# Side-chain preferences of an antibody Fv designed against FlbD

The target is the bacterial flagellar protein FlbD: MIKITRFNGEEFVVNCDMIETMEETPDTVITLTNGHKFLARENVDEIIEKVVRFKKKVYSPAIDIEKEV

The starting Fv, numbered sequentially along each chain, is: VH: QVQLVQSGAEVKKPGSSVKVSCKASGYTFTDDLINWVRQAPGQGLEWMGRIYPGDGYADYNGKFKGRVTITADKSTSTAYMELSSLRSEDTAVYYCARLQYTTTDGEYWGQGTLVTVSS VL: DIVMTQTPLSLPVTPGEPASISCRSSKSLVNKFGKTFLYWYLQKPGQSPQLLIYQVSNRASGVPDRFSGSGSGTDFTLKISRVEAEDVGVYYCAQARTRSVTFGGGTKVEIK

Co-folded model of the target and the binder:
């Protein structure tokens, strides 16, 4: 799940696993797997970074903190 | 089928305003941009602005200096272009269009609306 | 603003012969993915404009293969291999590389 910004500045949450394609035309067009499209303020690279950051949070192994105590 | 149907021709006096409608059908109105383009008699095409009906945000050609207001009504799938402080040089055919830059399902133009500004 | 310069302004042609229209942009129309946002339109007498060619060289649906587009960066050409009577009208190039659209001045193609 990632936050995406509309042209008017409003944020909404998108299931990133539903993103099929992204393209700059020059506006960023996001096409979902159900065929619906929407436009976003972020460029494609920014959205990829958000997806990477989200997936790292979900799949990162627990950090062993015993060394700090 | 995608269709863009515009309101009828109008005759206006200088200094007044005109509001042209563009009713969209055959696609999800909030998914794509609606552009407005005008053409004065015997002249080329001039882009006026566009709206994203998904959130109501509009971009404008600065030539018009805030005389143009573009809006969208999601409940009726209708876009509007309002031009204020009309001048004789605003006499033109006004088109709405879905300009699909990376098209997989095509590009569509309204039939045009003649606006005549005369004293 | 990106300026689109189109030549010639008028192009009288004999049916069956080729025609060529040039369009030049003041800035590159290529995005970072290598796509080029150059479009060609035909406006037949009394009609709305219609898309002929998108992204330099791709024919829109229903456009005959006698129409072809080429070019790169800032310099673009529309060719009609054999002009037919139904091809008369005004041809426009346009850029959509930015959030605003700019049209060329138009080329009137007519039968001599």

All structures and binding effects described here are computed, and none has been tested by experiment.

## 1. Heavy-chain Y57N + light-chain F37Q

Heavy-chain Y57 rests against target F7 and N8, and light-chain F37 against target T25. Modeling suggests that this mutant loses much of the starting affinity. It cannot be placed reliably on the target. Replacing two aromatic rings with amides probably removes useful packing, though their contributions cannot be separated.

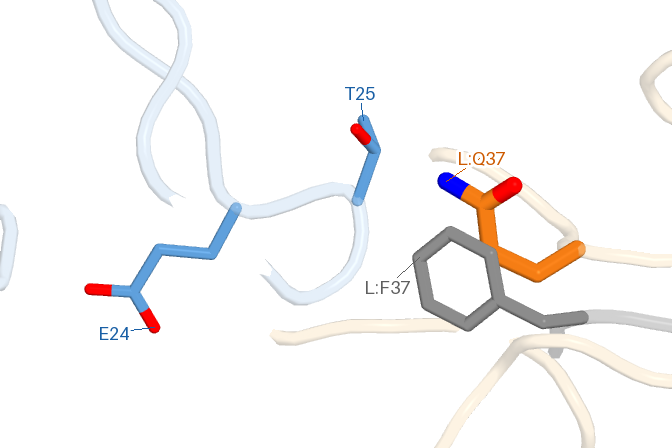
Light-chain F37Q, with the old side chain gray, the new one orange, and target E24 and T25 blue. Only one of the repeated predictions is pictured each time, with dashes for its possible hydrogen bonds; the description keeps to bonds found in a majority of the models.

## 2. Heavy-chain D32Y

Heavy-chain D32 has no consistent contact with the target. In short, D32Y is predicted to bind far better, and it becomes the baseline. The tyrosine lies against target K37, while neighboring heavy-chain D31 gains hydrogen bonds to target H36 and the K37 backbone. The ring may both cover the lysine's aliphatic stem and position its own loop.

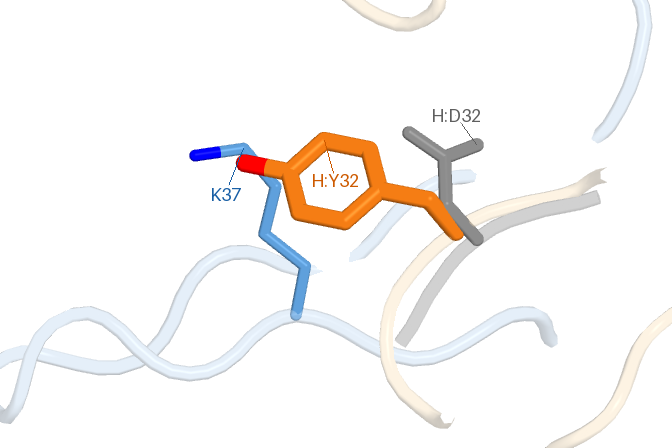
Heavy-chain D32Y with target K37.

## 3. Heavy-chain R50P + D105K

Heavy-chain R50 and D105 form salt bridges with target D27 and K37, respectively. With both replaced, the Fv likely ranks far below the baseline. No dependable binding geometry emerges. Lost charge pairs, repulsion between lysines and backbone distortion by proline could all contribute.

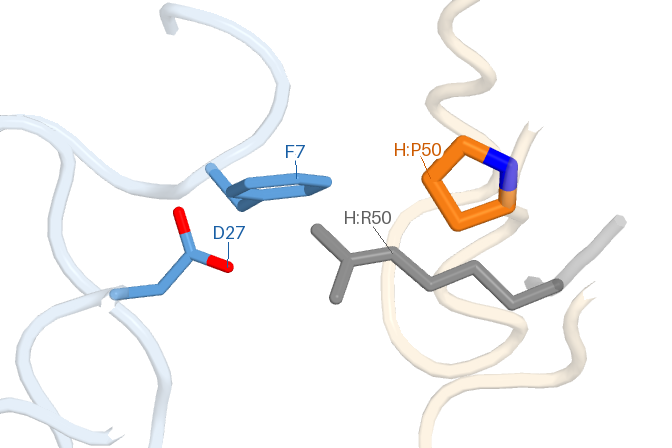
Heavy-chain R50P with target F7 and D27.

## 4. Heavy-chain T102E

Heavy-chain T102 touches target V29 and K37. Once glutamate replaces it, binding is expected to decrease. Only the V29 contact survives, and heavy-chain T103 loses its packing and backbone hydrogen bond with target E23. Another carboxylate may be unwelcome near target E23 and D27.

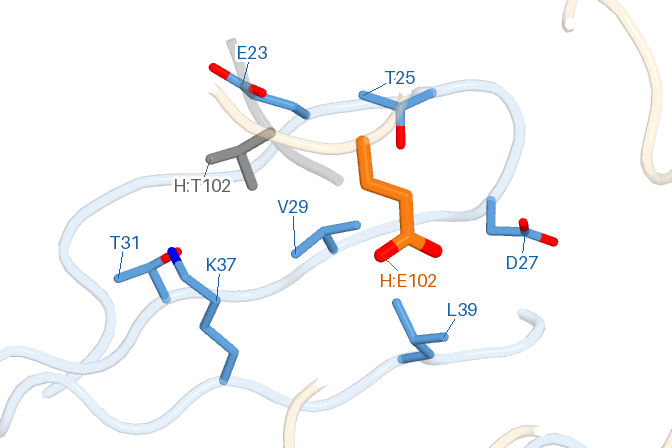
Heavy-chain T102E with target E23, D27, V29 and K37.

## 5. Light-chain F37V

Light-chain F37 spans target E24, T25 and P26 in the baseline. Modeling suggests that the Fv loses affinity upon F37V. Valine makes no persistent target contact, and new interactions elsewhere evidently do not compensate. The short, branched side chain probably cannot fill the ring's place.

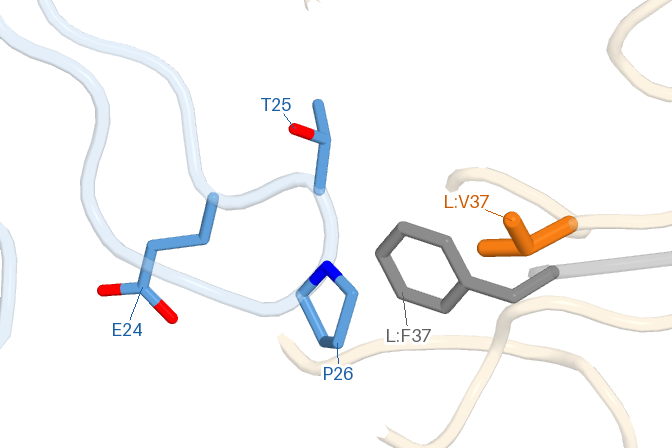
Light-chain F37V with target E24, T25 and P26.

## 6. Heavy-chain T103A

Heavy-chain T103 sits against target E23, hydrogen-bonding through both backbone and side chain. For T103A, the predicted outcome is weaker binding. Alanine only grazes E23, and both bonds disappear, suggesting that the hydroxyl helps secure this loop to the glutamate.

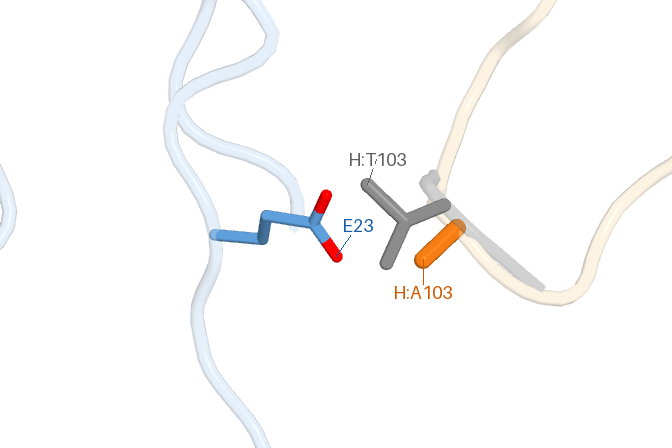
Heavy-chain T103A with target E23.

## 7. Light-chain F33W

Light-chain F33 lies against target E24 and D45. With F33W, the Fv likely ranks alongside the baseline, which is kept. Tryptophan adds a hydrogen bond to target E24 and reaches V44, while heavy-chain T103 loses packing against target E23. These changes may offset one another.

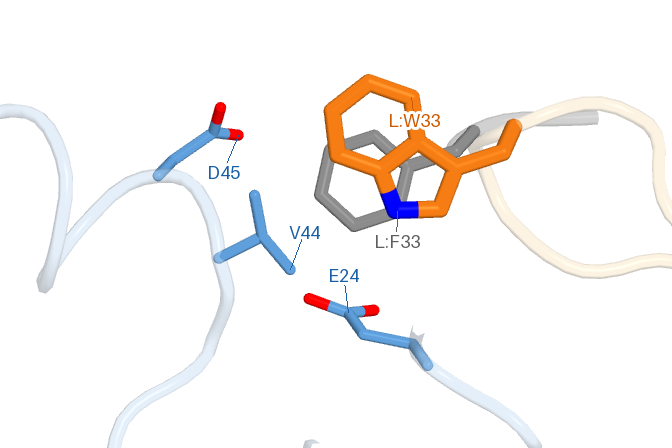
Light-chain F33W with target E24, V44 and D45.

## 8. Heavy-chain T103S + light-chain N31H

Heavy-chain T103 bonds to target E23, whereas light-chain N31 merely brushes target E24. Once both are mutated, binding is expected to stay level, and neither mutation is retained. Serine preserves both hydrogen bonds without threonine's packing. Histidine meets target P26, while light-chain F33 and F37 release target E24. The contrast with alanine suggests that threonine's hydroxyl matters more than its methyl, although N31H could mask a cost.

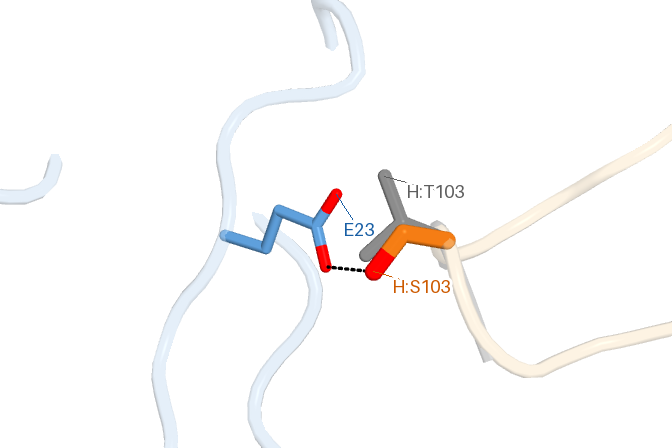
Heavy-chain T103S with target E23.

## 9. Light-chain F33Y + A96R

Light-chain F33 contacts target E24 and D45, and light-chain A96 scarcely reaches target P26. Modeling suggests that this mutant gains affinity, and both mutations join the baseline. Tyrosine keeps the packing and adds hydrogen bonds to both acidic side chains and the D45 backbone. Arginine only skims target T25 and P26. The new hydroxyl is a plausible cause, but positive charge may also suit this acidic region, and neither mutation is tested alone.

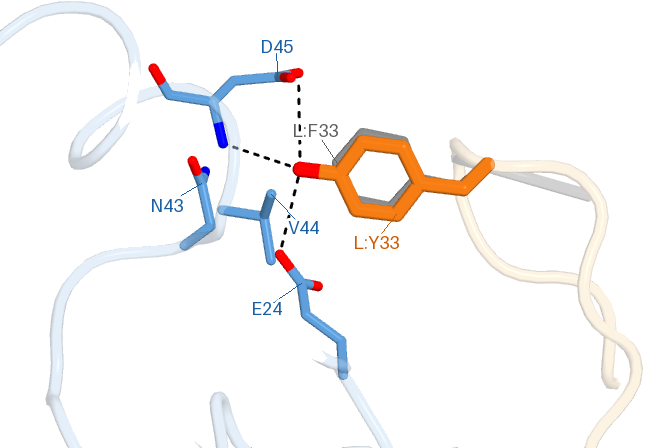
Light-chain F33Y with target E24, N43, V44 and D45.

## 10. Heavy-chain T103P

Heavy-chain T103 still makes both hydrogen bonds to target E23. In brief, T103P is predicted to bind worse. Proline hardly contacts E23, and heavy-chain T102 loses target K37. Having neither a hydroxyl nor a backbone NH to donate, proline probably leaves the loop less well anchored.

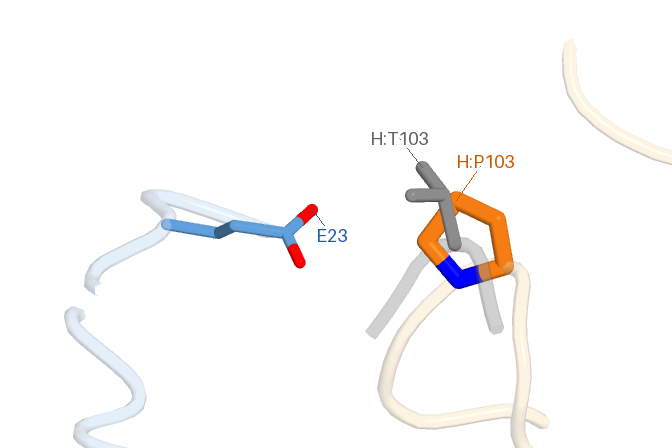
Heavy-chain T103P with target E23.

## 11. Heavy-chain D55S + Y57M

Heavy-chain D55 nestles against target R6, F7 and N8, hydrogen-bonding to the backbone of the latter two, which heavy-chain Y57 also touches. This mutant likely ranks below the baseline. Methionine retains the tyrosine's partners, but serine touches only N8 and makes none of the bonds. Loss of the aspartate's network is the likelier explanation, though methionine may share responsibility.

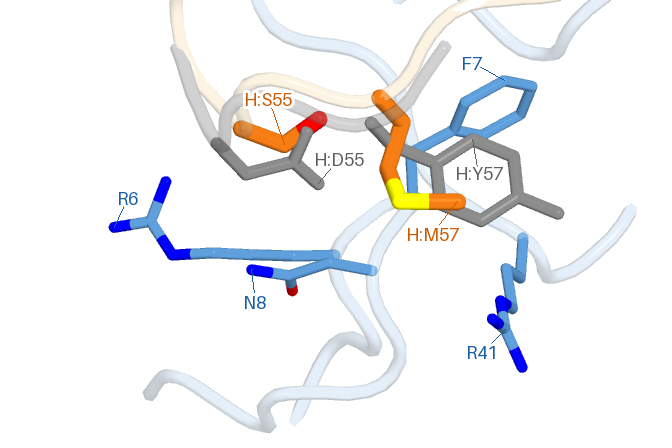
Heavy-chain D55S + Y57M with target R6, F7, N8 and R41.

## 12. Heavy-chain G54E

Heavy-chain G54 has only marginal contact with target R6. With glutamate here, binding is expected to match the baseline, and glycine stays. The new side chain does form a salt bridge with R6. Its benefit may be spent on desolvating the charges or giving up glycine's backbone freedom.

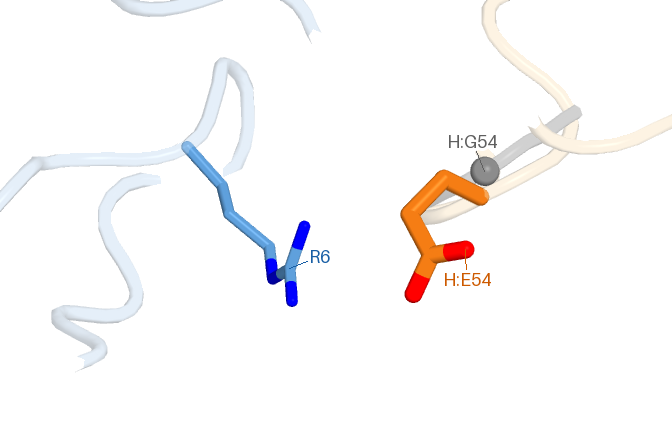
Heavy-chain G54E with target R6.

## 13. Heavy-chain Y52F

Heavy-chain Y52 leans on target L39 and hydrogen-bonds to its backbone. Modeling suggests that the Fv retains its affinity upon Y52F, and the baseline stands. Phenylalanine forfeits the bond but contacts both target F38 and L39, so ring packing appears sufficient here.

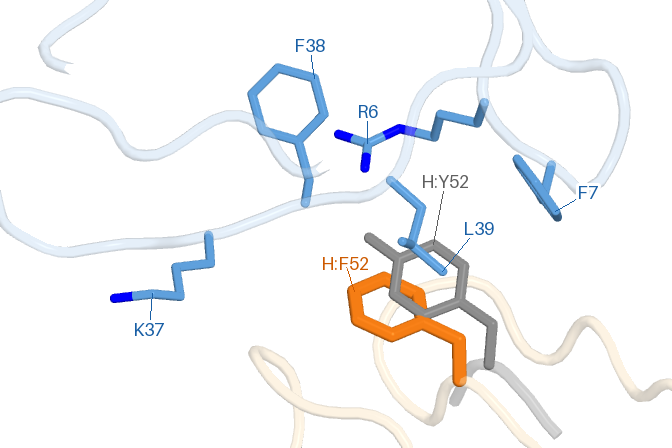
Heavy-chain Y52F with target F7, F38 and L39.

## 14. Light-chain F37W

Light-chain F37 covers target E24, T25 and P26. Put simply, F37W is predicted to weaken binding. Tryptophan keeps the first two contacts and loses P26. Taken with valine, this suggests a site that accepts only a limited range of sizes and shapes.

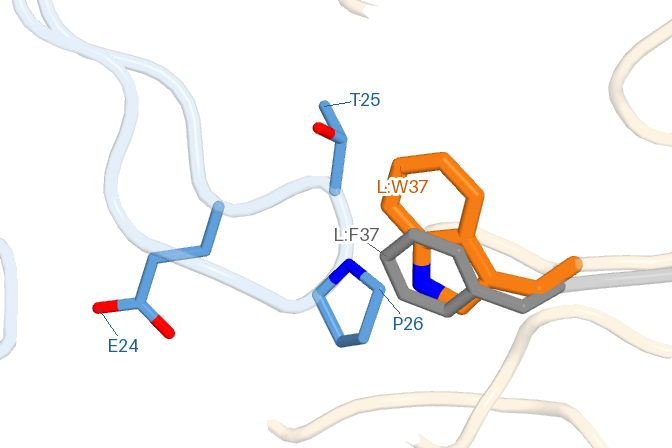
Light-chain F37W with target E24, T25 and P26.

## 15. Light-chain F37H

Histidine now replaces the same ring over target E24, T25 and P26. This mutant likely ranks level with the baseline and is not adopted. Histidine contacts only T25, and light-chain Y33 loses a hydrogen bond to target D45. Contacts therefore do not explain why it fares better than tryptophan; a single flat ring may simply fit best.

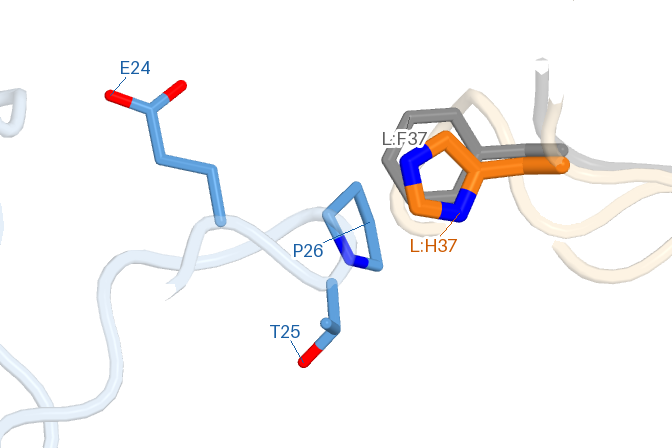
Light-chain F37H with target E24, T25 and P26.

## 16. Heavy-chain Y101L

Heavy-chain Y101 touches target V29, K37 and L39, and its backbone bonds to target T25. Once leucine replaces it, binding is expected to increase, and this mutant becomes the baseline. Leucine keeps only V29 and the backbone bond. Heavy-chain Y52 regains target F7, while heavy-chain T103 holds target E23 by its side-chain bond alone. The contacts offer no clear explanation, but a smaller side chain may relieve crowding.

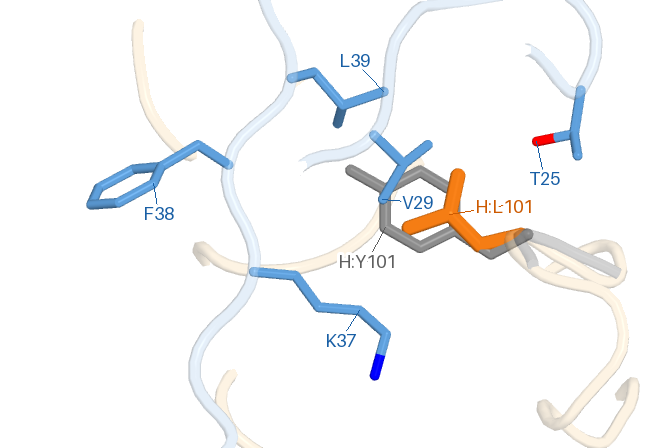
Heavy-chain Y101L with target T25, V29, K37 and L39.

## 17. Heavy-chain L101W + T102F

Heavy-chain L101 and T102 both meet target V29; the first also bonds to target T25, and the second touches K37. Modeling suggests a large loss of affinity for this mutant. The rings contact more of the target, including E23 and L39, but heavy-chain D31 loses its bond to target H36, and heavy-chain Y52 and D55 lose target F7 and R6, respectively. The combined bulk may displace neighboring loops.

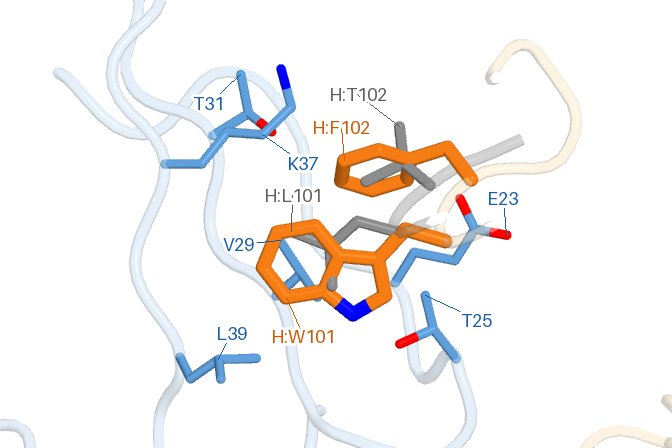
Heavy-chain L101W + T102F with target E23, T25, V29, K37 and L39.

## 18. Heavy-chain D31V

Heavy-chain D31 lies against target H36 and K37, bonding to the histidine and the lysine's backbone. The predicted result of D31V is weaker binding. Valine keeps only the K37 packing, while heavy-chain Y32 and T102 lose theirs and heavy-chain T103 loses its bond to target E23. The carboxylate probably helps organize contacts beyond its own.

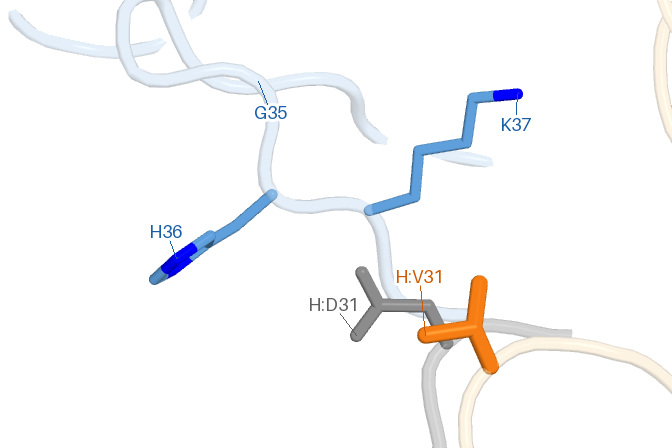
Heavy-chain D31V with target G35, H36 and K37.

## The final design and what FlbD favors

The best design is mutant 16, carrying heavy-chain D32Y + Y101L and light-chain F33Y + A96R. It has a confidently modeled interface and is predicted to bind far better than the starting Fv.

Its sequence is: VH: QVQLVQSGAEVKKPGSSVKVSCKASGYTFTDYLINWVRQAPGQGLEWMGRIYPGDGYADYNGKFKGRVTITADKSTSTAYMELSSLRSEDTAVYYCARLQLTTTDGEYWGQGTLVTVSS VL: DIVMTQTPLSLPVTPGEPASISCRSSKSLVNKYGKTFLYWYLQKPGQSPQLLIYQVSNRASGVPDRFSGSGSGTDFTLKISRVEAEDVGVYYCAQRRTRSVTFGGGTKVEIK

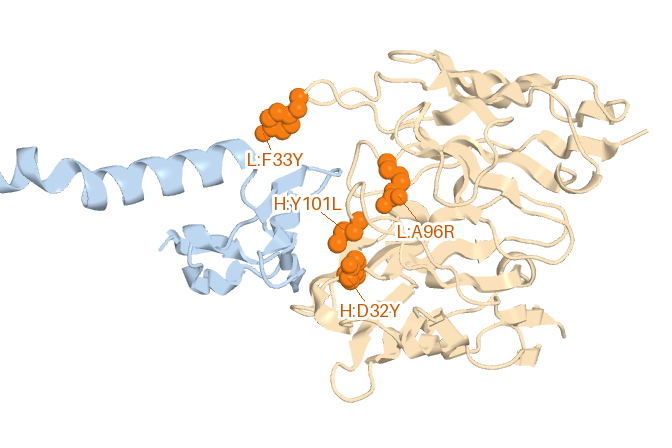
The final complex, with the target pale blue, the Fv pale orange and the mutated side chains as orange spheres.

The predictions favor well-placed polar groups and moderate bulk. In the heavy chain, these are aspartate at 31 and tyrosine at 32 for target H36 and K37, leucine at 101 and threonine at 102 over target V29, and a hydroxyl at 103 for target E23. Tyrosine or phenylalanine serves at heavy-chain 52, against target L39. Heavy-chain R50, D105, D55 and Y57 also seem worth keeping, though the evidence comes from paired mutations.

In the light chain, the models prefer phenylalanine or histidine at 37, over target T25, and tyrosine at 33, facing target E24 and D45, together with light-chain R96.

They disfavor valine or tryptophan at light-chain 37, glutamate at heavy-chain 102, paired large aromatics at heavy-chain 101 and 102, and nonpolar replacements at heavy-chain 31 or 103. Against this target, added contacts alone do not ensure stronger predicted binding.